# Side-chain changes in a minibinder for an EfeO-type cupredoxin-like protein

The target was a bacterial EfeO-type cupredoxin-like domain-containing protein.

Target sequence: MPAPLSHGLFVLALWLGLGWATGAHAQAAPAALPTWTIIVKDGVFTPKRLEVPAGQRIKLILKNEGPGPLEFENADLHVEKILAAKAESFVVVKLPAGEHMFVDEFNIATGELLVIAK

Starting binder sequence: QLLSPEDQQAIIRYLRRRRIRAGTARDYLRYILRAMQDLGIEQFNAFARAFQQAQDEFQDDEDAIEQRLMKRFFGIDDPAEIDRFFRRAFPV

Predicted structure:
């Protein structure tokens, strides 16, 4: 009896994901910074309180959904950014552990964001 | 977009009346933006957009931001003329 026709199952162990094994995807690419989104509308931050890791770079996305300008500010951290109405921007910060108050200088009565870095 | 001479004078009068103590070039520009908003000047949103864009383009170069905005909205190219404008608006 002839042997079975072909046992050559081409199981090419297909390692199509080899790119991530190079380590470049592991950490070498500029890893997306830990990111939070902050919305400002009607002189109010959403959320009003945010917890973030201390001592590492983080990204805060700012979306001004209000009809007027916003100034996102913390003087001690040297953060001062103007956003136009309906505009988006961001800041990158590295916060020491503790509480950090950011304000909207155009809406002082209500425009407070408490960022707690742990 | 250039402000009318009438609107420029209204901004100066508003700022003088408030006796604002500005410390930096950025403070001057911020108070001008606030004056424009309070006065209902149509171009205040355009000023705010230009301000945001200048921050992104020039970063910490406050003189470049100032020159950009003063040229575009007040028609002032010369630093000495900008200084004279600020002395009129912020006399303290």
């Amino acid at each position: 009896m002839p042997a079975p026709l072909s046992h050559g199952l081409f199981v090419l162990a297909l390692w199509l994901g080899l790119g991530w094994a190079t380590g470049a995807h592991a950490q070498a690419a500029p890893a997306a910074l830990p990111t939070w989104t902050i919305i400002v509308k009607d002189g109010v931050f959403t959320p009003k309180r945010l917890e973030v890791p201390a001592g590492q770079r983080i990204k805060l996305i700012l979306k001004n959904e209000g009809p007027g300008p916003l100034e996102f500010e913390n003087a001690d951290l040297h953060v001062e950014k103007i956003l136009a109405a309906k505009a988006e921007s961001f800041v990158v910060v590295k916060l020491p552990a503790g509480e950090h108050m950011f304000v909207d200088e155009f809406n002082i009565a209500t425009g407070e964001l408490l960022v707690i870095a742990k | 977009q250039l402000l009318s001479p009438e609107d420029q004078q209204a901004i100066i009068r508003y700022l003088r009346r408030r006796r604002i103590r500005a410390g930096t070039a950025r403070d001057y520009l911020r108070y001008i933006l606030r004056a424009m908003q309070d006065l209902g000047i149509e171009q205040f949103n355009a000023f705010a957009r230009a301000f945001q864009q200048a921050q992104d383009e020039f970063q910490d170069d406050e003189d470049a931001i100032e020159q950009r905005l003063m040229k575009r909205f007040f028609g002032i190219d010369d630093p000495a003329e900008i200084d004279r404008f600020f002395r009129r608006a912020f006399p303290v």

All structures and binding effects described here were predicted by computation, and none was measured.

## Binder helices 2 and 3

The first trial changed binder Arg26 to Gly in helix 2 and Asn45 to Leu in helix 3, and predicted affinity decreased sharply. Arg26 had formed a salt bridge with target Glu80 and hydrogen-bonded to its backbone, whereas Asn45 had only grazed target Pro67 and Ala85. The variant could not be placed reliably on the target. Losing the arginine seems the likelier cause, although the changes were not separated.

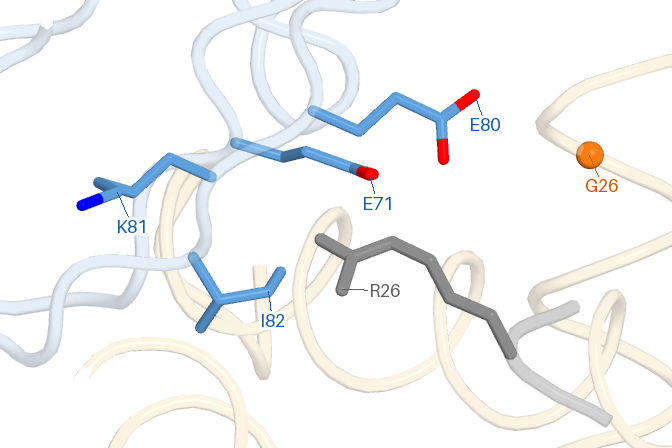
Binder Arg26 to Gly, laid onto the earlier pose near target Glu71, Glu80, Lys81 and Ile82, with the old side chain gray, the new one orange and target residues blue. Dashes in these pictures mark polar contacts in a single prediction; the text goes by what most predictions agree on, which may be fewer bonds.

Changing binder Leu33 to Pro and Gln52 to Ile also brought a large decrease in predicted affinity. Leu33, in helix 2, had rested against target Pro69 and Phe106. Gln52, in helix 3, had touched target Leu83 and hydrogen-bonded to the backbone of Ala84 and Glu88. No dependable binding arrangement emerged. Either change could have hurt, since proline disrupts helices and an isoleucine side chain cannot form hydrogen bonds.

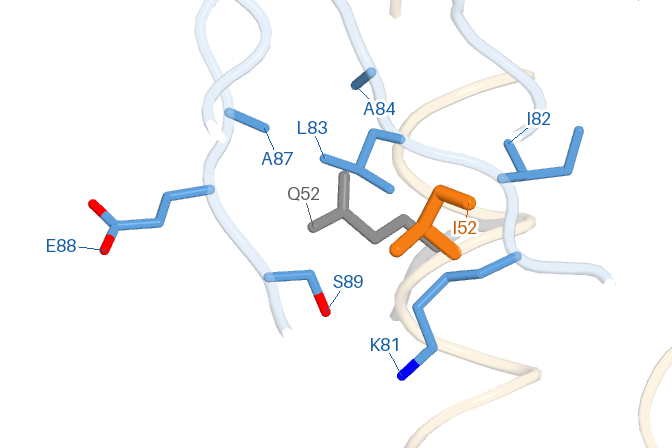
Binder Gln52 to Ile, overlaid on the earlier pose beside target Leu83, Ala84 and Glu88.

With binder Arg26 to Tyr alone, predicted affinity decreased. Tyrosine is large and can hydrogen-bond, but it lacks the positive charge that had paired with target Glu80. The variant's position was uncertain, yet the outcome suggests that bulk cannot stand in for arginine here.

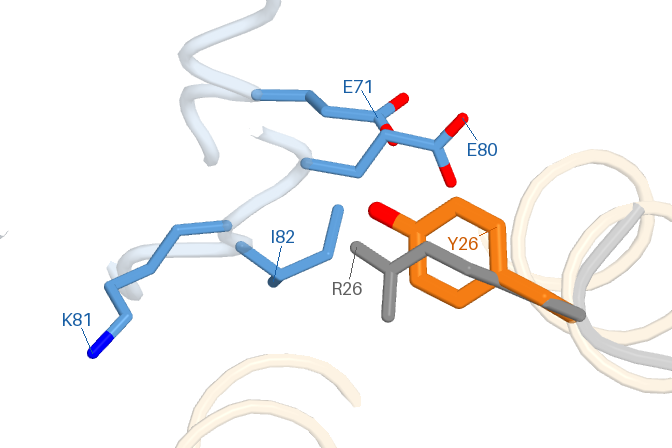
Binder Arg26 to Tyr, overlaid on the earlier pose near target Glu71 and Glu80.

The next trial combined binder Leu33 to Val with Phe51 to Ile, leaving predicted affinity about the same. Val33 still met target Pro69 and Phe106, and Ile51, in helix 3, kept the contact with target Ile82. Elsewhere, gains accompanied losses: binder Arg30 reached target Phe106, for example, while binder Arg26 lost its salt bridge to target Glu80. Both changed sites apparently accepted smaller hydrophobic side chains, but the starting design remained the running best.

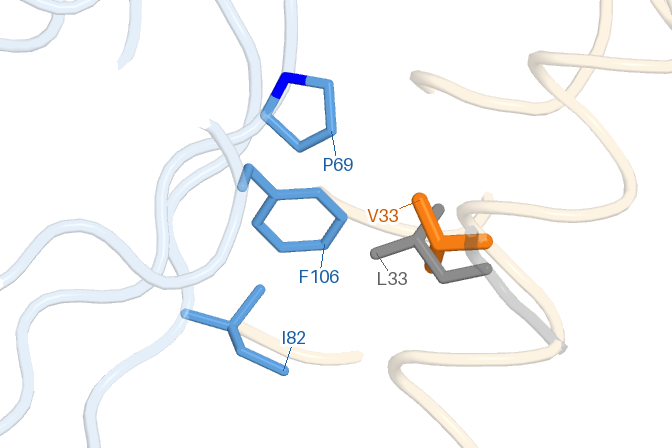
Binder Leu33 to Val, with target Pro69, Ile82 and Phe106.

Binder Arg34 to Asn, in helix 2, decreased predicted affinity. The arginine had engaged both the charge and the backbone of target Glu105 while lying against Phe106. Asparagine is short and neutral, so it probably could not do the same, though the modelled complex was too uncertain to show its contacts.

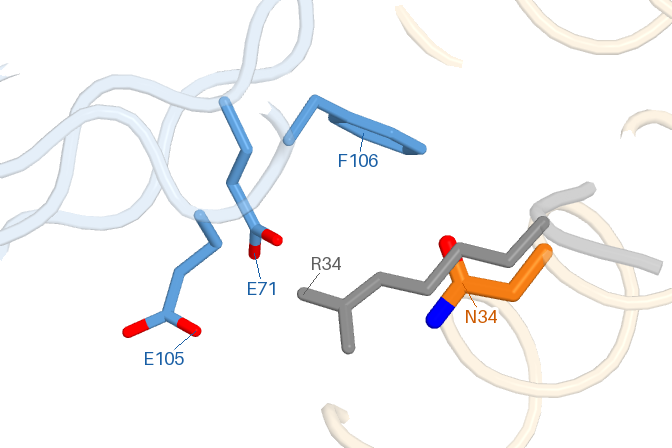
Binder Arg34 to Asn, with target Glu71, Glu105 and Phe106.

## The target strand around Ile82 and the edge of the interface

When binder Phe51 was changed to Trp, predicted affinity increased, and this variant became the running best. Tryptophan lay against target Ile82 as phenylalanine had, and the new contacts appeared elsewhere. Binder Arg30 met target Phe106, while binder Asn45 and Gln55 hydrogen-bonded to the target backbone at Ala85 and Glu80, respectively. The larger ring may have adjusted how the helices sat on the target.

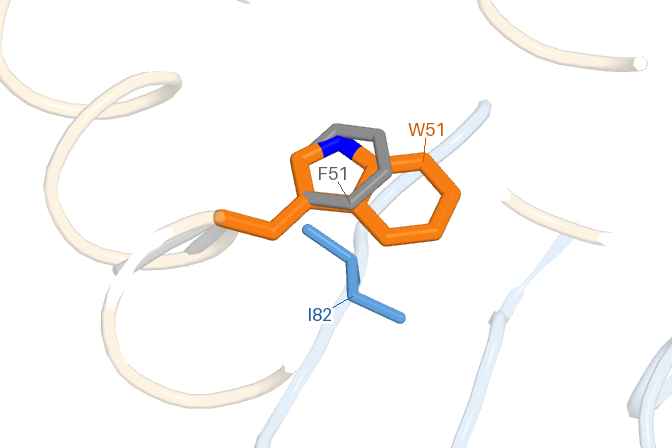
Binder Phe51 to Trp, beside target Ile82.

On that background, binder Leu33 to Lys with Gln52 to Leu decreased predicted affinity steeply. Leu33 had covered target Pro69 and Phe106, a nonpolar patch that would offer little to a charged lysine. Leucine at 52 could not reproduce the glutamine's hydrogen bonds to the target backbone. With no trustworthy placement of the variant, the share of each change stayed unclear.

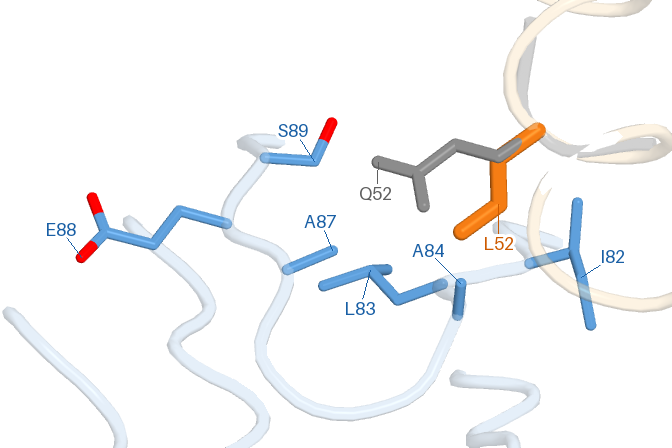
Binder Gln52 to Leu, superimposed on the earlier pose near target Ile82, Leu83, Ala84 and Glu88.

Binder Arg26 to Lys, Trp51 to Val and Gln55 to Asp together produced a large decrease in predicted affinity. Lys26 bonded to the backbone of target Glu80 but lost the salt bridge, while Val51 still touched target Ile82. Asp55, in helix 3, paired with target Lys81 in place of the glutamine's backbone hydrogen bonds. Binder Asp27 also came close to target Glu71 and Glu73, where like charges would repel. The new salt bridge evidently did not make up for the rest.

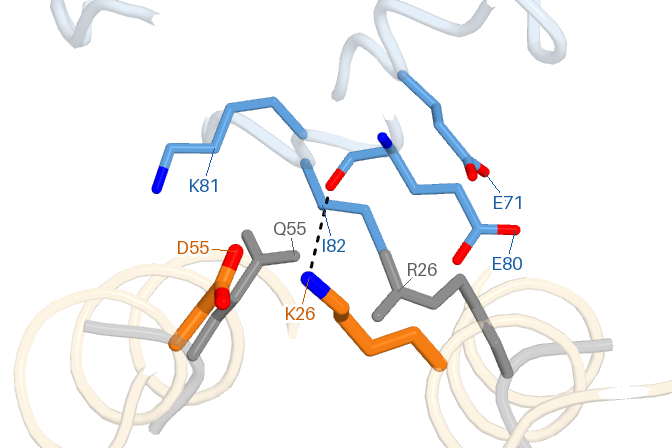
Binder Gln55 to Asp and Arg26 to Lys, with target Glu71, Glu80, Lys81 and Ile82.

The following trial changed binder Tyr28 to Arg, Tyr31 to Glu and Asn45 to Glu. Predicted affinity increased, and all three were carried forward. Positions 28 and 31, in helix 2, had no persistent contact with the target before or after. Position 45 gave up its hydrogen bond to the backbone of target Ala85 and merely brushed Pro67. Binder Arg26 gained a salt bridge to target Glu73, which may have helped, but the changed residues' own contacts did not explain the gain.

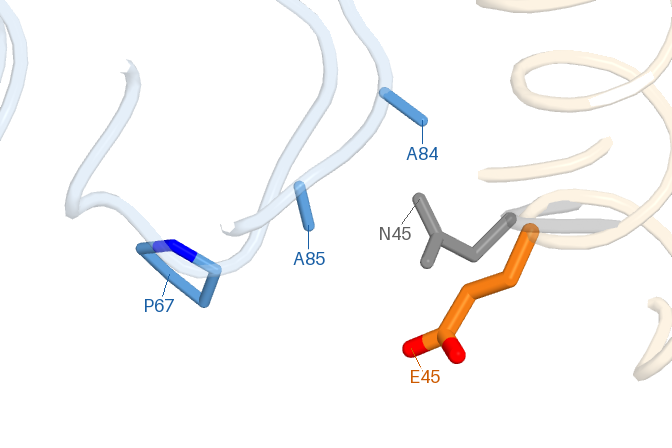
Binder Asn45 to Glu, with target Pro67, Ala84 and Ala85.

Pairing binder Ile11 to Val with Trp51 to Phe left predicted affinity essentially unchanged, and neither was kept. Position 11, in helix 1, made no lasting target contact, and Phe51 still met target Ile82. Binder Arg26 lost salt bridges to target Glu71 and Glu73, and binder Gln55 lost its bond to the backbone of target Glu80. The outcome did not reflect these losses, so tryptophan's advantage may depend on the surrounding sequence.

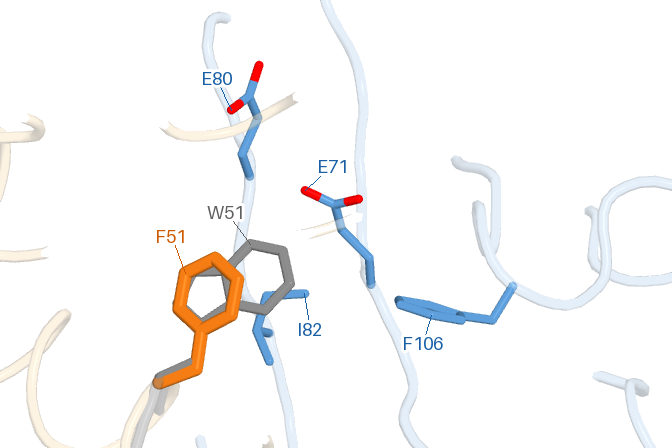
Binder Trp51 to Phe, with target Glu71, Glu80, Ile82 and Phe106.

Shortening binder Gln55 to Ser decreased predicted affinity. Glutamine had lain along target Lys81 and Ile82 and hydrogen-bonded to the backbone of Glu80 and Ile82, whereas serine scarcely reached Ile82. Binder Arg30 also lost its salt bridge to target Glu73. Serine is polar too, but it was probably too short to span the gap to the strand.

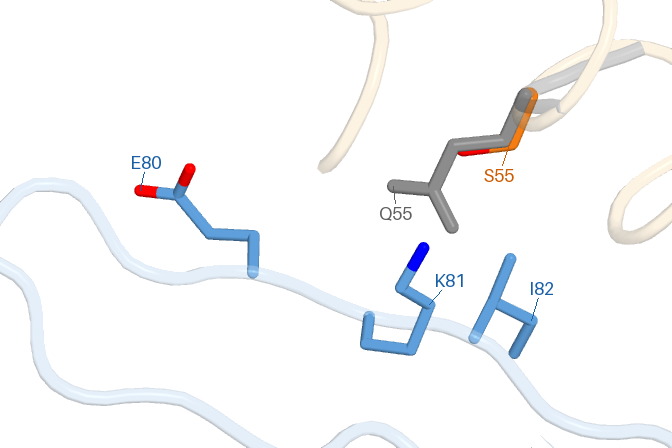
Binder Gln55 to Ser, beside target Glu80, Lys81 and Ile82.

## The target's glutamates and the region around Leu83

Binder Arg34 to Asn was then combined with Gln55 to Phe, and predicted affinity decreased greatly. Arg34 had hydrogen-bonded to the target backbone at Glu105, and Gln55 had done so at Glu80 and Ile82. The variant had no well-defined bound position. The decrease exceeded that for Asn34 alone in the starting design, which suggests an added cost from phenylalanine, whose ring cannot replace an amide's hydrogen bonds.

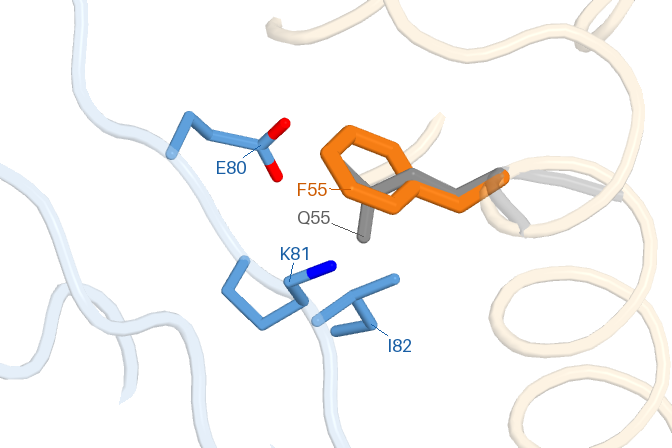
Binder Gln55 to Phe, laid over the earlier pose beside target Glu80, Lys81 and Ile82.

For binder Arg34 to Lys with Gln52 to Leu, the decrease in predicted affinity was again large. Arg34 had contacted target Glu105 and Phe106, and Gln52 had contacted target Ile82, Leu83 and Ala84. The new contacts could not be modelled with confidence. Lysine keeps the charge but lacks arginine's flat guanidinium group, and leucine lacks glutamine's amide, so either could have contributed.

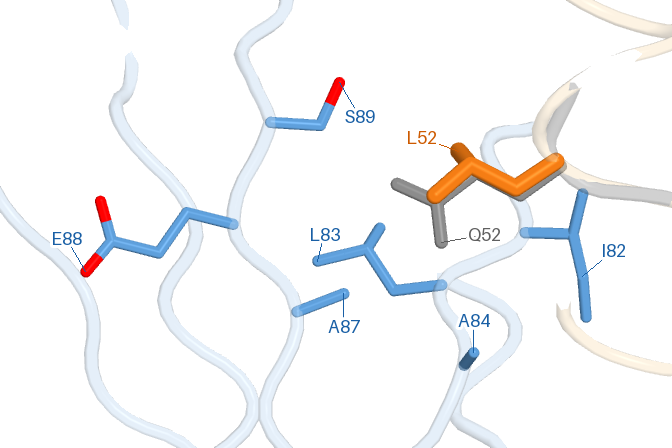
Binder Gln52 to Leu, laid over the earlier pose near target Ile82, Leu83 and Ala84.

On its own, binder Arg30 to Trp sharply decreased predicted affinity. From helix 2, the arginine had formed salt bridges with target Glu71 and Glu73 and leaned on Glu105 and Phe106. No convincing complex was predicted for the variant. A bulky, neutral ring presumably suited this acidic surface poorly.

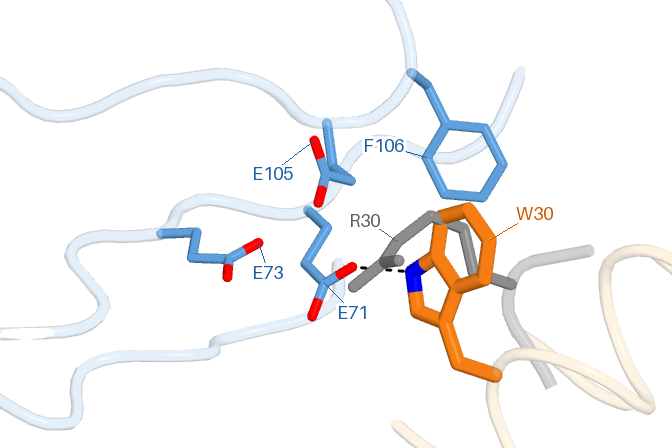
Binder Arg30 to Trp, with target Glu71, Glu73, Glu105 and Phe106.

Binder Gln52 to Trp made little difference to predicted affinity and was not carried forward. Tryptophan gave up the contact with target Ile82 and the backbone bond to Ala84, but spread over Leu83, Ala84 and Ala87 and hydrogen-bonded to Ser89. Binder Arg49 gained a bond to the backbone of target Ala85, while binder Ala48 and Gln55 lost contacts. These exchanges seem to have balanced, so glutamine was not the only option at 52.

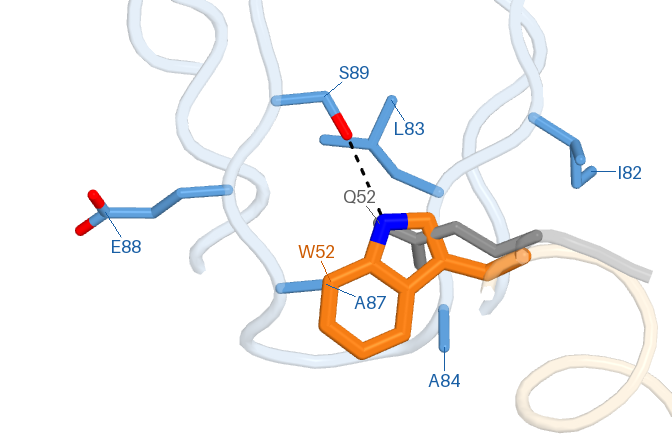
Binder Gln52 to Trp, with target Leu83, Ala84, Ala87 and Ser89.

After binder Arg30 to Lys and Arg49 to Met, predicted affinity decreased steeply. Lys30 retained the salt bridges to target Glu71 and Glu73, paired with Glu105 as well, and still touched Phe106. Met49, in helix 3, only skimmed target Ala84, against which the arginine had rested. These contacts do not account for so large a decrease, a reminder that keeping salt bridges in a model does not ensure the same predicted affinity.

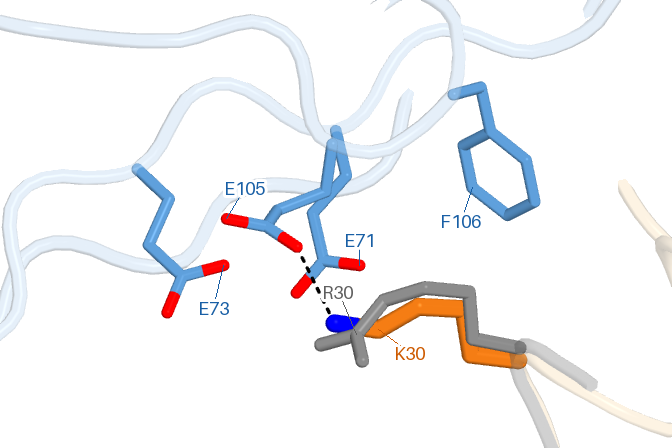
Binder Arg30 to Lys, with target Glu71, Glu73, Glu105 and Phe106.

## Along binder helix 3

Changing binder Ala48 to Gly and Trp51 to Asp decreased predicted affinity. Gly48 kept only a faint contact with target Ala84. Asp51 still touched target Ile82, but set a charge against a nonpolar side chain. Binder Phe44 gained contact with target Pro69, while binder Arg26 and Arg30 lost their salt bridges to target Glu73. Poorer hydrophobic contact and glycine's tendency to loosen helices are both plausible causes.

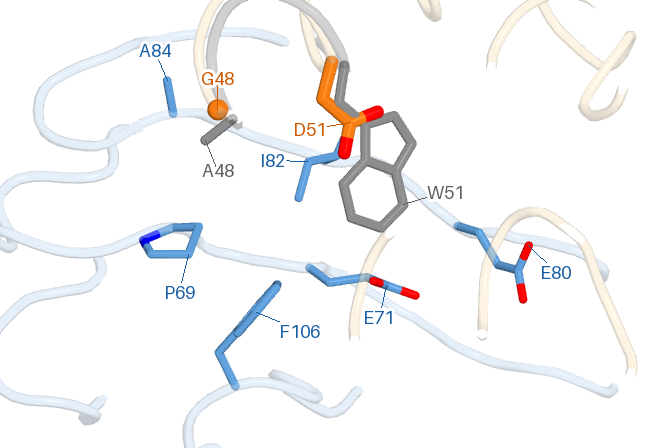
Binder Trp51 to Asp and Ala48 to Gly, with target residues including Pro69, Ile82 and Ala84.

With binder Phe44 to Ala and Glu45 to Ala, predicted affinity increased, and both changes entered the running best. Phe44 had touched target Pro69 in the starting design but had no stable contact by this stage, and Glu45 had only brushed target Pro67. Neither alanine made a lasting contact, so direct interactions do not explain the gain. Alanine may have stabilized the helix, or removing a negative charge may have helped near an acidic target surface.

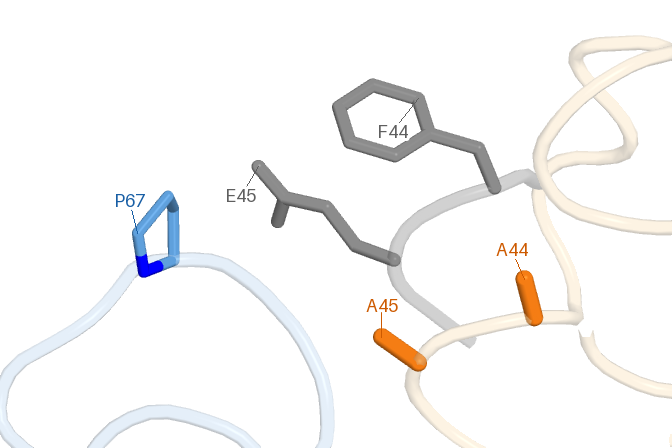
Binder Glu45 to Ala and Phe44 to Ala, near target Pro67.

Binder Gln55 to Tyr caused a large decrease in predicted affinity. Glutamine had hydrogen-bonded to the side chain of target Glu80 and to the backbone of Glu80 and Ile82, while tyrosine made only glancing contact with Ile82. Binder Gln52 also lost its bond to the backbone of target Glu88. A slender amide that both donates and accepts hydrogen bonds probably fitted this strand better than a rigid ring could.

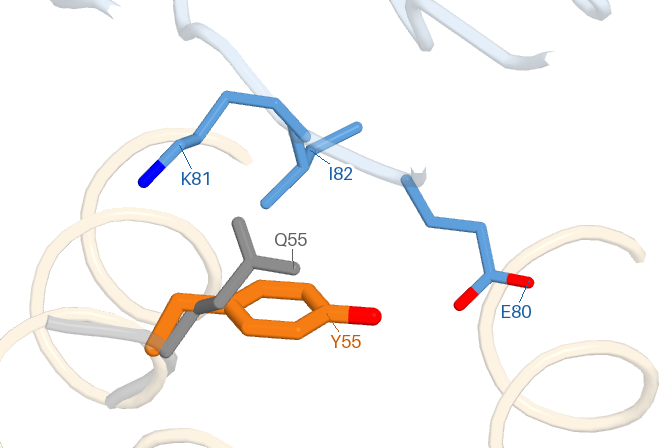
Binder Gln55 to Tyr, beside target Glu80, Lys81 and Ile82.

## The interface as a whole

The best design overall differed from the start by Tyr28 to Arg, Tyr31 to Glu, Phe44 to Ala, Asn45 to Ala and Phe51 to Trp. Its predicted affinity was far higher, and its interface was modelled with confidence.

Final binder sequence: QLLSPEDQQAIIRYLRRRRIRAGTARDRLREILRAMQDLGIEQAAAFARAWQQAQDEFQDDEDAIEQRLMKRFFGIDDPAEIDRFFRRAFPV

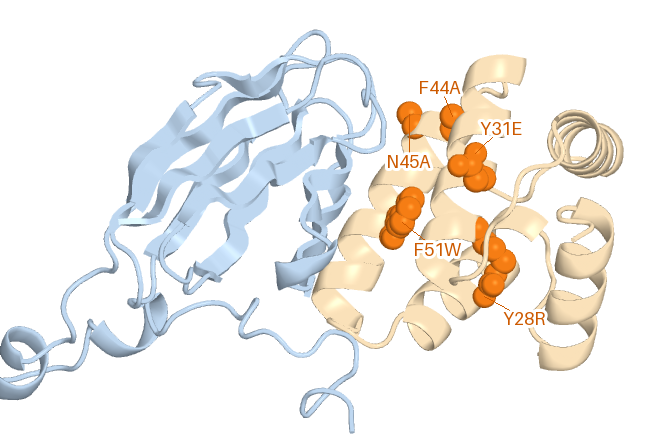
The whole final complex, with the target pale blue, the binder pale orange and side chains that differ from the start as orange spheres.

On binder helix 2, the predictions favor arginines at 26 and 30 facing target Glu71 and Glu73, and at 34 beside target Glu105 and Phe106. A neutral replacement at any one of these decreased predicted affinity. Lysine appeared there only in combinations, all of which fared much worse, so it should not be assumed equivalent. Binder position 33 appears to suit a hydrophobic residue such as leucine or valine against target Pro69 and Phe106.

On binder helix 3, the predictions favor glutamine at 55 to bond with the backbone of target Glu80 and Ile82, and a hydrophobic residue at 51 against target Ile82, with tryptophan ahead of phenylalanine in the one direct comparison. Binder position 52 accepted glutamine or tryptophan, both able to touch target Leu83 while hydrogen-bonding nearby. At the binder's edge, alanines at 44 and 45 were favored as a pair.

The predictions argue against removing the interface arginines of helix 2 and against short or aromatic side chains at binder position 55. Less firmly, because these were tried only alongside other changes, they disfavor proline or lysine at 33, glycine at 48, methionine at 49, valine or aspartate at 51, and leucine or isoleucine at 52.